Tuning a minibinder against 2-hydroxy-3-oxopropionate reductase

The target is part of a 2-hydroxy-3-oxopropionate reductase from Alphaproteobacteria, possibly a single domain, from a protein annotated as probably defective. The site combines the target's N-terminal stretch, the faces of nearby helices and a polar patch from much further along the chain.

Target sequence: MDAPLSGGAPKALKGELTLMLGGEAGDVTTAREVLSQIASNITHMGSSGAGQATKLINQVLCGIGFMAVAEATALAEDAGIDVEKIPGALRGGRADSAILQEYMPRFAARDYRKTGRLDNFIKDLNGAMDLARQKNTPVPFTSLSCDVHRIMTRAGYGAEDEATMIEYYLGPSRKD

The starting design is a minibinder of 64 residues in three helices: SSSEEDMEREKRKYAKILEKKRDKIAKGIKSEKKRKMFIKVFNIMLKLNNSDDLRDAIIYLDNQ

Predicted complex (target, then binder):
Amino acid sequence: MDAPLSGGAPKALKGELTLMLGGEAGDVTTAREVLSQIASNITHMGSSGAGQATKLINQVLCGIGFMAVAEATALAEDAGIDVEKIPGALRGGRADSAILQEYMPRFAARDYRKTGRLDNFIKDLNGAMDLARQKNTPVPFTSLSCDVHRIMTRAGYGAEDEATMIEYYLGPSRKD
Amino acid sequence: SSSEEDMEREKRKYAKILEKKRDKIAKGIKSEKKRKMFIKVFNIMLKLNNSDDLRDAIIYLDNQ
């Protein structure tokens, strides 16, 4: 049986936390009854390992998403766009995301307050690439994101918040 | 020290907090079968999730 978590700190603060269980149906039924005390949403993803596979999919989307929003922030700054206006302008649209709304302001402000670790992505993105190899799924953006997170870790940002991903795009000459 | 050593230290810190919460919740579970399942899955959760996930679980439980 596997029991990955999902949600992020903002959802946890709002009383939301998801467990993605993989295992035999009888075991999951019993587990769901007692685990309602530690999670607001408990989903049976399939047999043992299916929860972890779903977590890897989540990390693919997040790892790519953080990079995409950091890149877009850097581009908007270089183009002279007032980045503070972008989250509001895009809210509810196709380009919108929870990552954009939370992290574009943080990237723009260089708000590196630690809410997590950048290097936590490396293990999960490697796991996603291993799964992709087993299934013959091409994952070029996952591979790129894993390498960028590895570059950032070697640059000393591994224990720092994901908000430091903007530093990949700034380089030394653009630091305040 | 290495980034990996720091990551493991941080995970262990959060795991200790969650172990205390696990034990408190488990005391309230009357069925031995259900209590054993709760402890088993909770411990799997502690082992397989990263430090950020464990921190989020602490935040969730502190808001209940």

All the structures and outcomes here come from computer prediction rather than measurement, so real binding may differ.

At the start, the binder's second helix lays F38, V41, F42 and M45 against hydrophobic target residues, including V34, L35 and I38. The following loop and third helix make hydrogen bonds to the target's backbone, while the first helix reaches the target's R117 and D119. Each round mutates the best design so far, which we call the parent sequence.

Round 1 makes I29L, in the loop after the binder's first helix. Following this mutation, the target is predicted to be bound about as well as by the parent sequence. I29 only grazes the target's Q37, and leucine finds no lasting contact. The binder's F38 also loses touch with the target's L35, at no apparent cost. I29 stays.

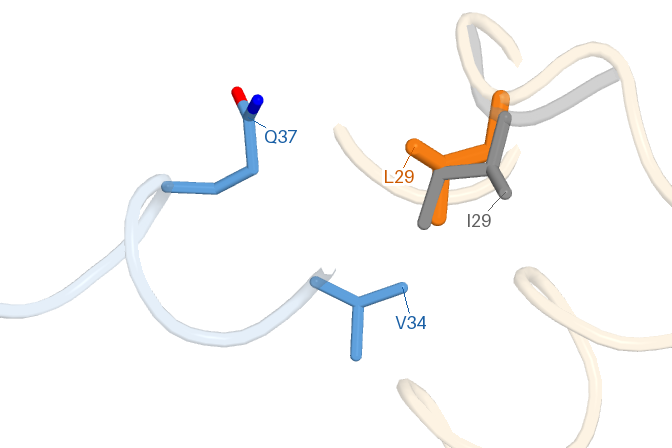
I29L, with the old side chain in gray, the new one in orange and target residues V34 and Q37 in blue. The close-ups each come from a single predicted structure, whose polar contacts are dashed; the text goes by what most predictions agree on, which may be fewer bonds.

Round 2 tries S51G, at the start of the third helix. This variant is no different from the parent sequence in predicted binding. Serine makes a hydrogen bond to the target's N120, which glycine hardly reaches, so that bond seems dispensable here. The mutation is not kept.

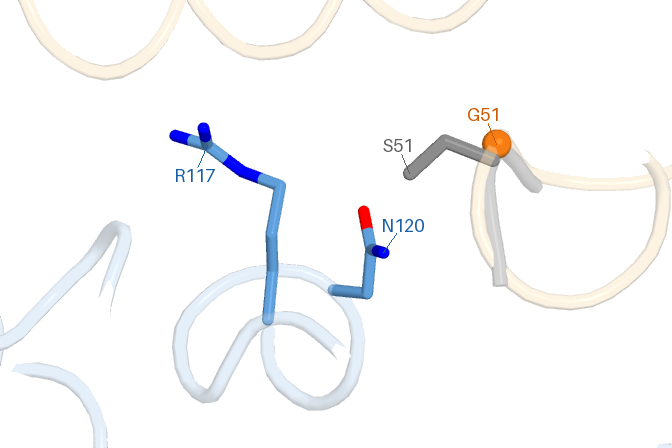
S51G beside target residues R117 and N120.

Round 3 returns to the first loop with I29Q. The variant is expected to bind about as well as the parent sequence. A faint contact with the target's Q37 gives way to an equally faint one with its V34, and the binder's F38 again leaves the target's L35. Since leucine and glutamine both make little difference, position 29 probably contributes little. Isoleucine remains.

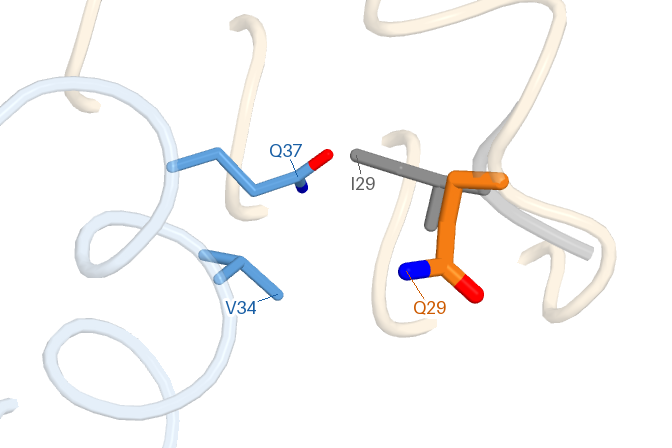
I29Q with target residues V34 and Q37.

Round 4 pairs I25S, in the first helix, with N49L, in the loop after the second. With these mutations, the target is predicted to be bound far worse than by the parent sequence. I25 had rested against the target's Q37, while N49 had hydrogen bonded to the backbone of the target's A3 and L5. The variant cannot be placed on the target with confidence. Leucine's side chain cannot make those bonds, which is a plausible cause, but the smaller serine could also be responsible. Both are dropped.

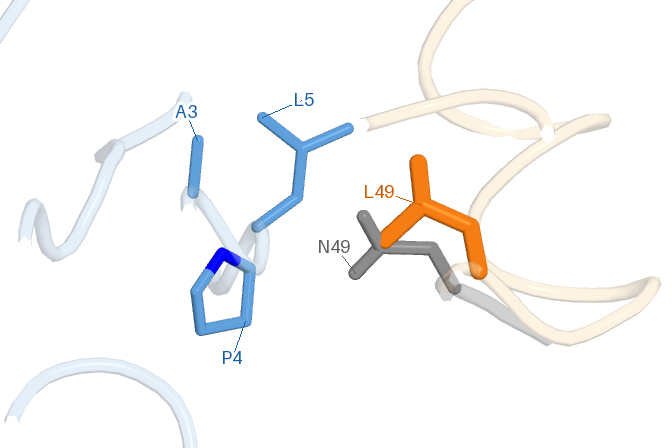
N49L with target residues A3, P4 and L5.

Round 5 makes S3D, near the binder's N terminus. In modelled binding, this variant is level with the parent sequence. Serine's hydrogen bond to the target's D119 is replaced by glancing contacts with its R117 and T153, suggesting that little depends on that bond. S3 is retained.

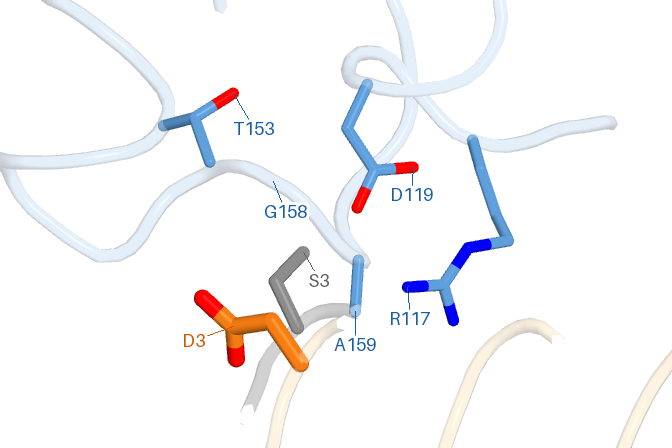
S3D among target residues including R117, D119 and T153.

Round 6 combines M37I in the second helix with S51Q in the third. The variant is expected to bind more avidly than the parent sequence. Isoleucine covers the same target residues as methionine, D27, T30 and A31, and glutamine keeps the hydrogen bond to the target's N120. Elsewhere, the binder's K33 and D56 gain packing against the target's T30 and A9 respectively, while the first helix gives up some contacts, including a salt bridge from E10 to the target's K114. The binder may be settling a little differently, though neither mutation can take the credit alone. Both are carried forward.

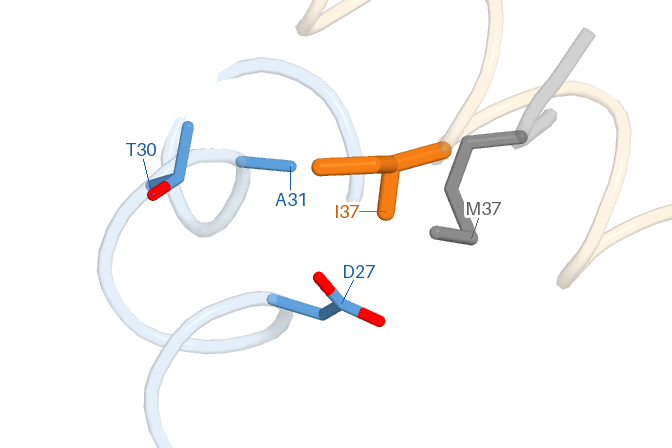
M37I against target residues D27, T30 and A31.

Round 7 introduces F42L in the second helix and N50E in the loop after it. Following this pair, the target is predicted to be bound far less well than by the parent sequence. F42 had leaned on the target's I38, and N50 had just brushed its N120. No reliable bound arrangement emerges for the variant. Reduced hydrophobic packing, a disturbed loop or both could explain the result, and neither mutation is kept.

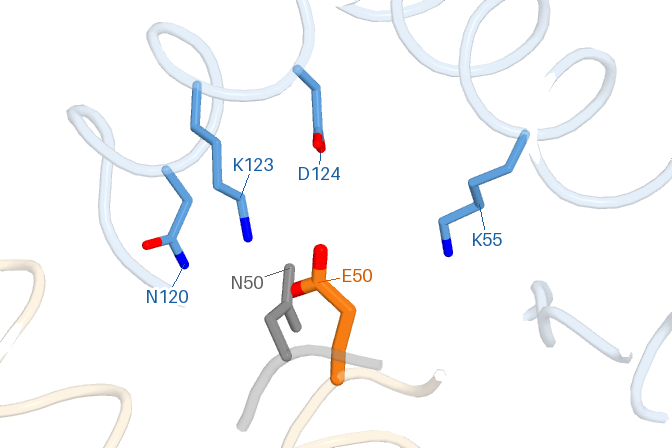
N50E with target residues K55, N120, K123 and D124.

Round 8 tests D56F, midway along the third helix. This variant is a much weaker predicted binder than the parent sequence. Aspartate sits close against the target's G8 and A9, whereas with phenylalanine the binder's placement becomes uncertain. A bulky ring probably fits poorly so near the target's backbone. D56 stays.

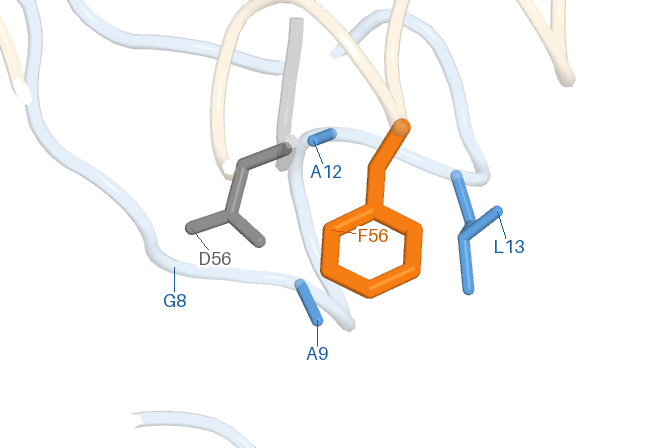
D56F with target residues G8, A9, A12 and L13.

Round 9 makes I59F, one turn further along. The variant is expected to bind much as the parent sequence does. The ring keeps isoleucine's contacts with the target's A12 and L13 and adds its A9, while the binder's M45 loses the target's I38. There seems to be room for a larger hydrophobic group, but no reward for it, so I59 remains.

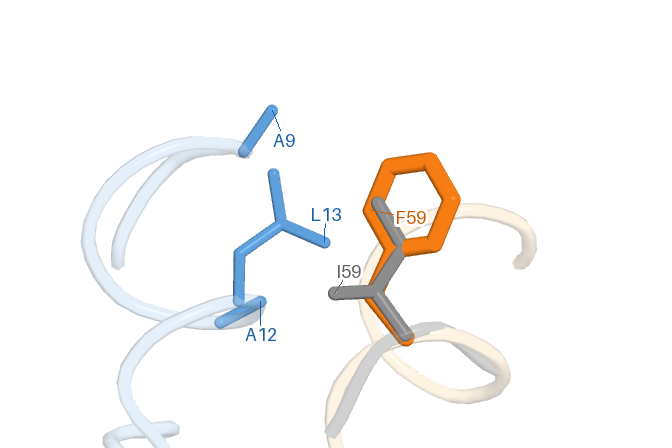
I59F beside target residues A9, A12 and L13.

Round 10 tries N50Y in the second loop. After this mutation, the target is predicted to be bound far worse than by the parent sequence. The variant has no dependable position on the target, and asparagine's slight contact with the target's N120 does not explain so large a loss. Asparagine readily adopts unusual backbone angles, so it may help shape the loop. That would also fit round 7, though it does not clear F42L. N50 is retained.

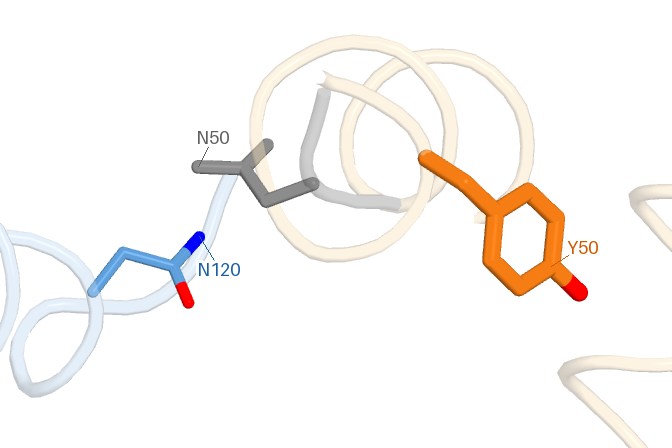
N50Y near target residue N120.

Round 11 makes L61I, late in the third helix. This variant is a stronger predicted binder than the parent sequence. Leucine skims the target's Q37 and I38, and isoleucine skims only Q37, so direct contact offers little explanation. Nearby, the binder's D56 and Y60 each shed some packing but gain a hydrogen bond, to the backbone of the target's G8 and S36 respectively. The binder's K34 also meets the target's T30. The benefit may therefore come from how the helices sit. L61I joins the parent sequence.

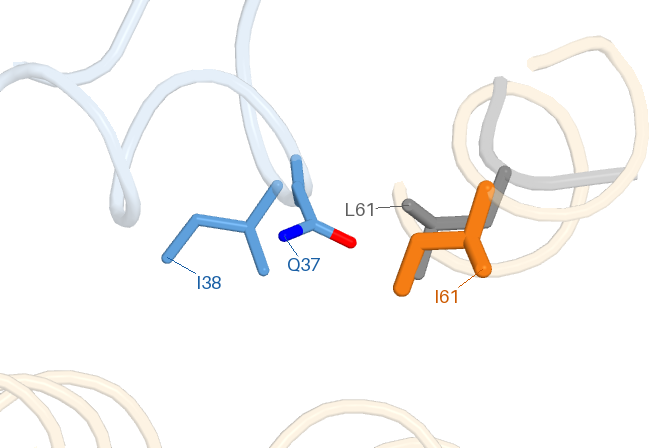
L61I with target residues Q37 and I38.

Round 12 tests N63F, at the end of the same helix. The variant is expected to bind far less avidly than the parent sequence. Asparagine lightly touches the target's A12 and L13, but phenylalanine lies against its M1, D27, T30 and A31, with the whole binder docked differently. These new contacts appear to be a poor exchange for the original arrangement, and the mutation is discarded.

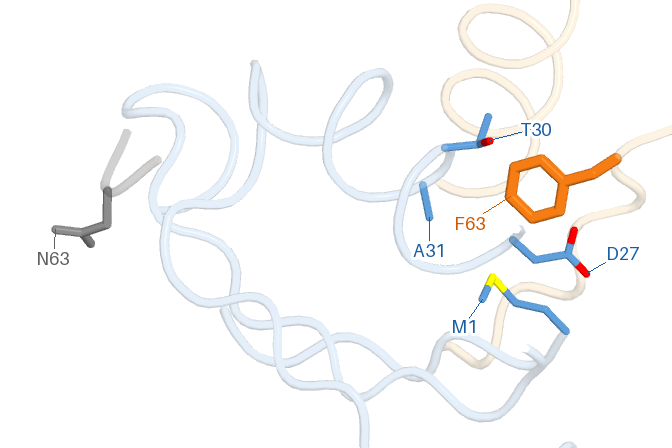
N63F, with the old binder overlaid on the new pose, beside target residues M1, D27, T30 and A31.

Round 13 makes I25M in the first helix. Following this mutation, the target is predicted to be bound about as well as by the parent sequence. Methionine rests on the target's Q37 just as isoleucine does, although the binder's Y60 loses its hydrogen bond to the backbone of the target's A39. Either hydrophobic side chain seems adequate, and I25 stays.

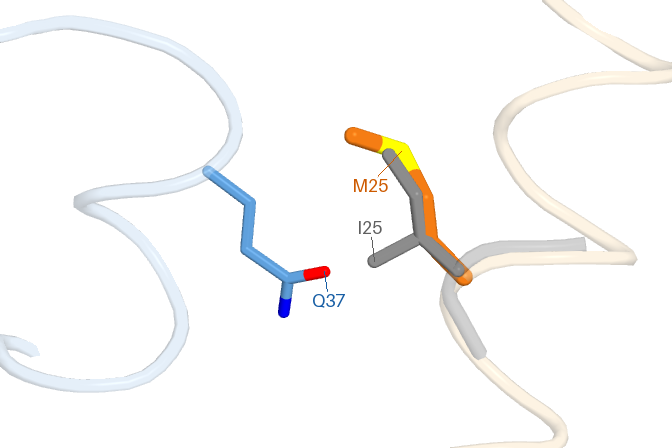
I25M against target residue Q37.

Round 14 tries D52L, early in the third helix. This variant is a far weaker computed binder than the parent sequence. Aspartate lies against the target's G116 and hydrogen bonds to its N120 and the backbone of its R117. Leucine manages only a faint contact with N120. The binder's Q51 also loses its bond to that residue, and its I37 and K40 lose contact with the target's D27. The aspartate appears to be a polar anchor that steadies distant parts of the interface, and it is retained.

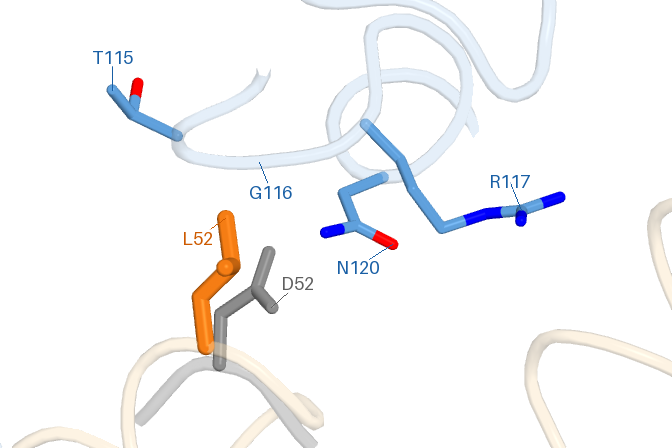
D52L with target residues T115, G116, R117 and N120.

Round 15 makes Y60W in the third helix. The variant is expected to bind much less avidly than the parent sequence. Tyrosine nestles among the target's G15, L17 and Q37 through S40, hydrogen bonding to the backbone of S36, A39 and S40. Tryptophan keeps that packing, adds the target's E16 and bonds to the backbone of its G15, but loses all of tyrosine's hydrogen bonds. Extra surface apparently cannot replace a well-placed hydroxyl group. Y60 stays.

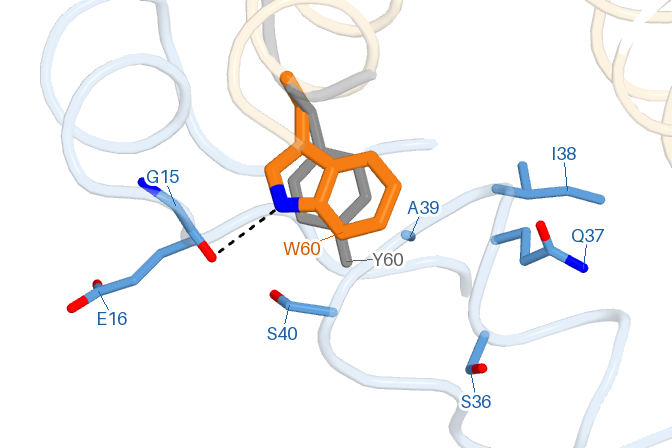
Y60W among target residues G15, E16 and S36 through S40.

Round 16 tests Q64F, at the binder's C terminus. With this mutation, the target is predicted to be bound worse than by the parent sequence. Glutamine scarcely reaches the target's S36, while phenylalanine settles against its K14 and G15. The binder's Y60 loses its bond to the backbone of the target's A39, but that also happened without penalty in round 13, so the contacts leave the result unclear. The mutation is dropped.

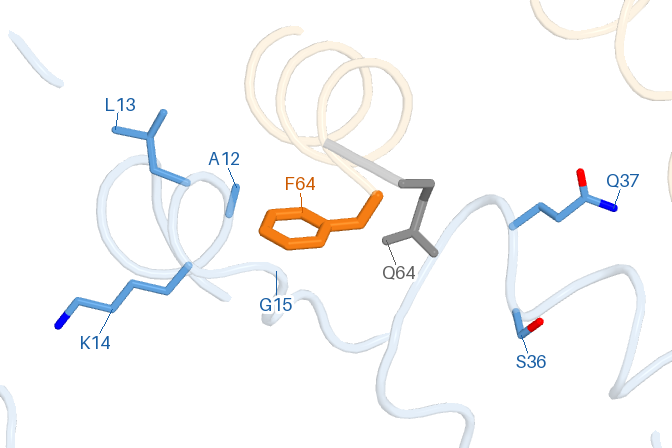
Q64F with target residues including K14, G15 and S36.

Round 17 makes I37V in the second helix. This variant matches the parent sequence in predicted binding. Valine covers the target's D27, T30 and A31 as isoleucine does, suggesting that the extra carbon adds little. The binder keeps I37.

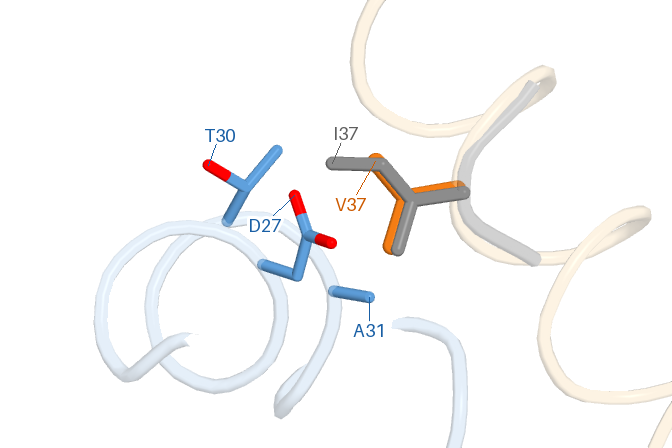
I37V against target residues D27, T30 and A31.

Round 18 tries L48D, at the end of the second helix. The variant is expected to bind more avidly than the parent sequence. Aspartate preserves leucine's contact with the target's D2 and adds a hydrogen bond to the backbone of its A3, which the binder's I44 now touches too. Placing one acid near another might look unpromising, but the backbone bond plausibly outweighs any repulsion. L48D is carried forward.

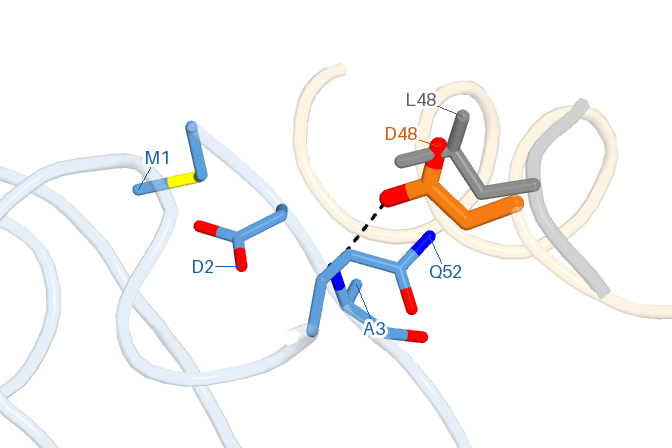
L48D with target residues M1, D2, A3 and Q52.

The best design overall carries M37I, L48D, S51Q and L61I. It is predicted to bind far better than the starting design, and its interface is modelled with confidence.

Final sequence: SSSEEDMEREKRKYAKILEKKRDKIAKGIKSEKKRKIFIKVFNIMLKDNNQDDLRDAIIYIDNQ

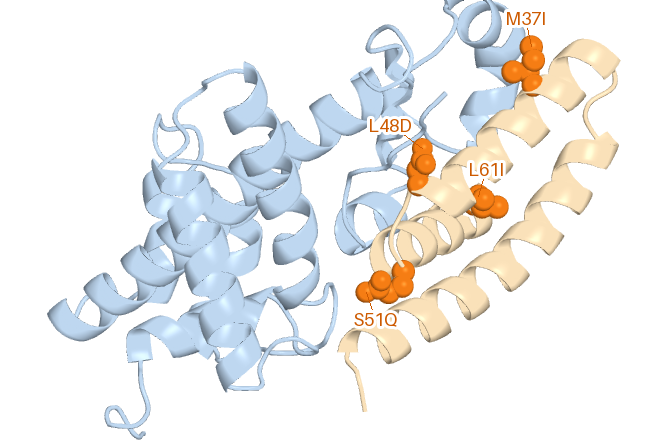
The final complex, with the target in pale blue, the binder in pale orange and side chains that differ from the start as orange spheres.

For this target, the predictions favor a hydrophobic helix face supported by polar side chains that reach exposed backbone. On the binder, F38, V41, F42, I44 and M45 supply that face, with isoleucine or valine at position 37 and isoleucine or phenylalanine at 59 adding further packing. The binder's D48 and N49 bond to the target's N-terminal backbone, D52 holds the patch around the target's R117 and N120, and D56 fits against its G8 and A9. Binder position 60 favors tyrosine, which offers both a ring and a hydroxyl, and its neighbor at 61 favors isoleucine over leucine.

Binder positions 3 and 29 appear tolerant, and glutamine at 51 is favored at least in combination with I37. The predictions argue against replacing D52 or D56 with hydrophobic residues, enlarging Y60 to tryptophan or putting phenylalanine at 63 or 64. They also favor leaving the binder's N49 and N50 loop intact, even though N50 itself hardly meets the target.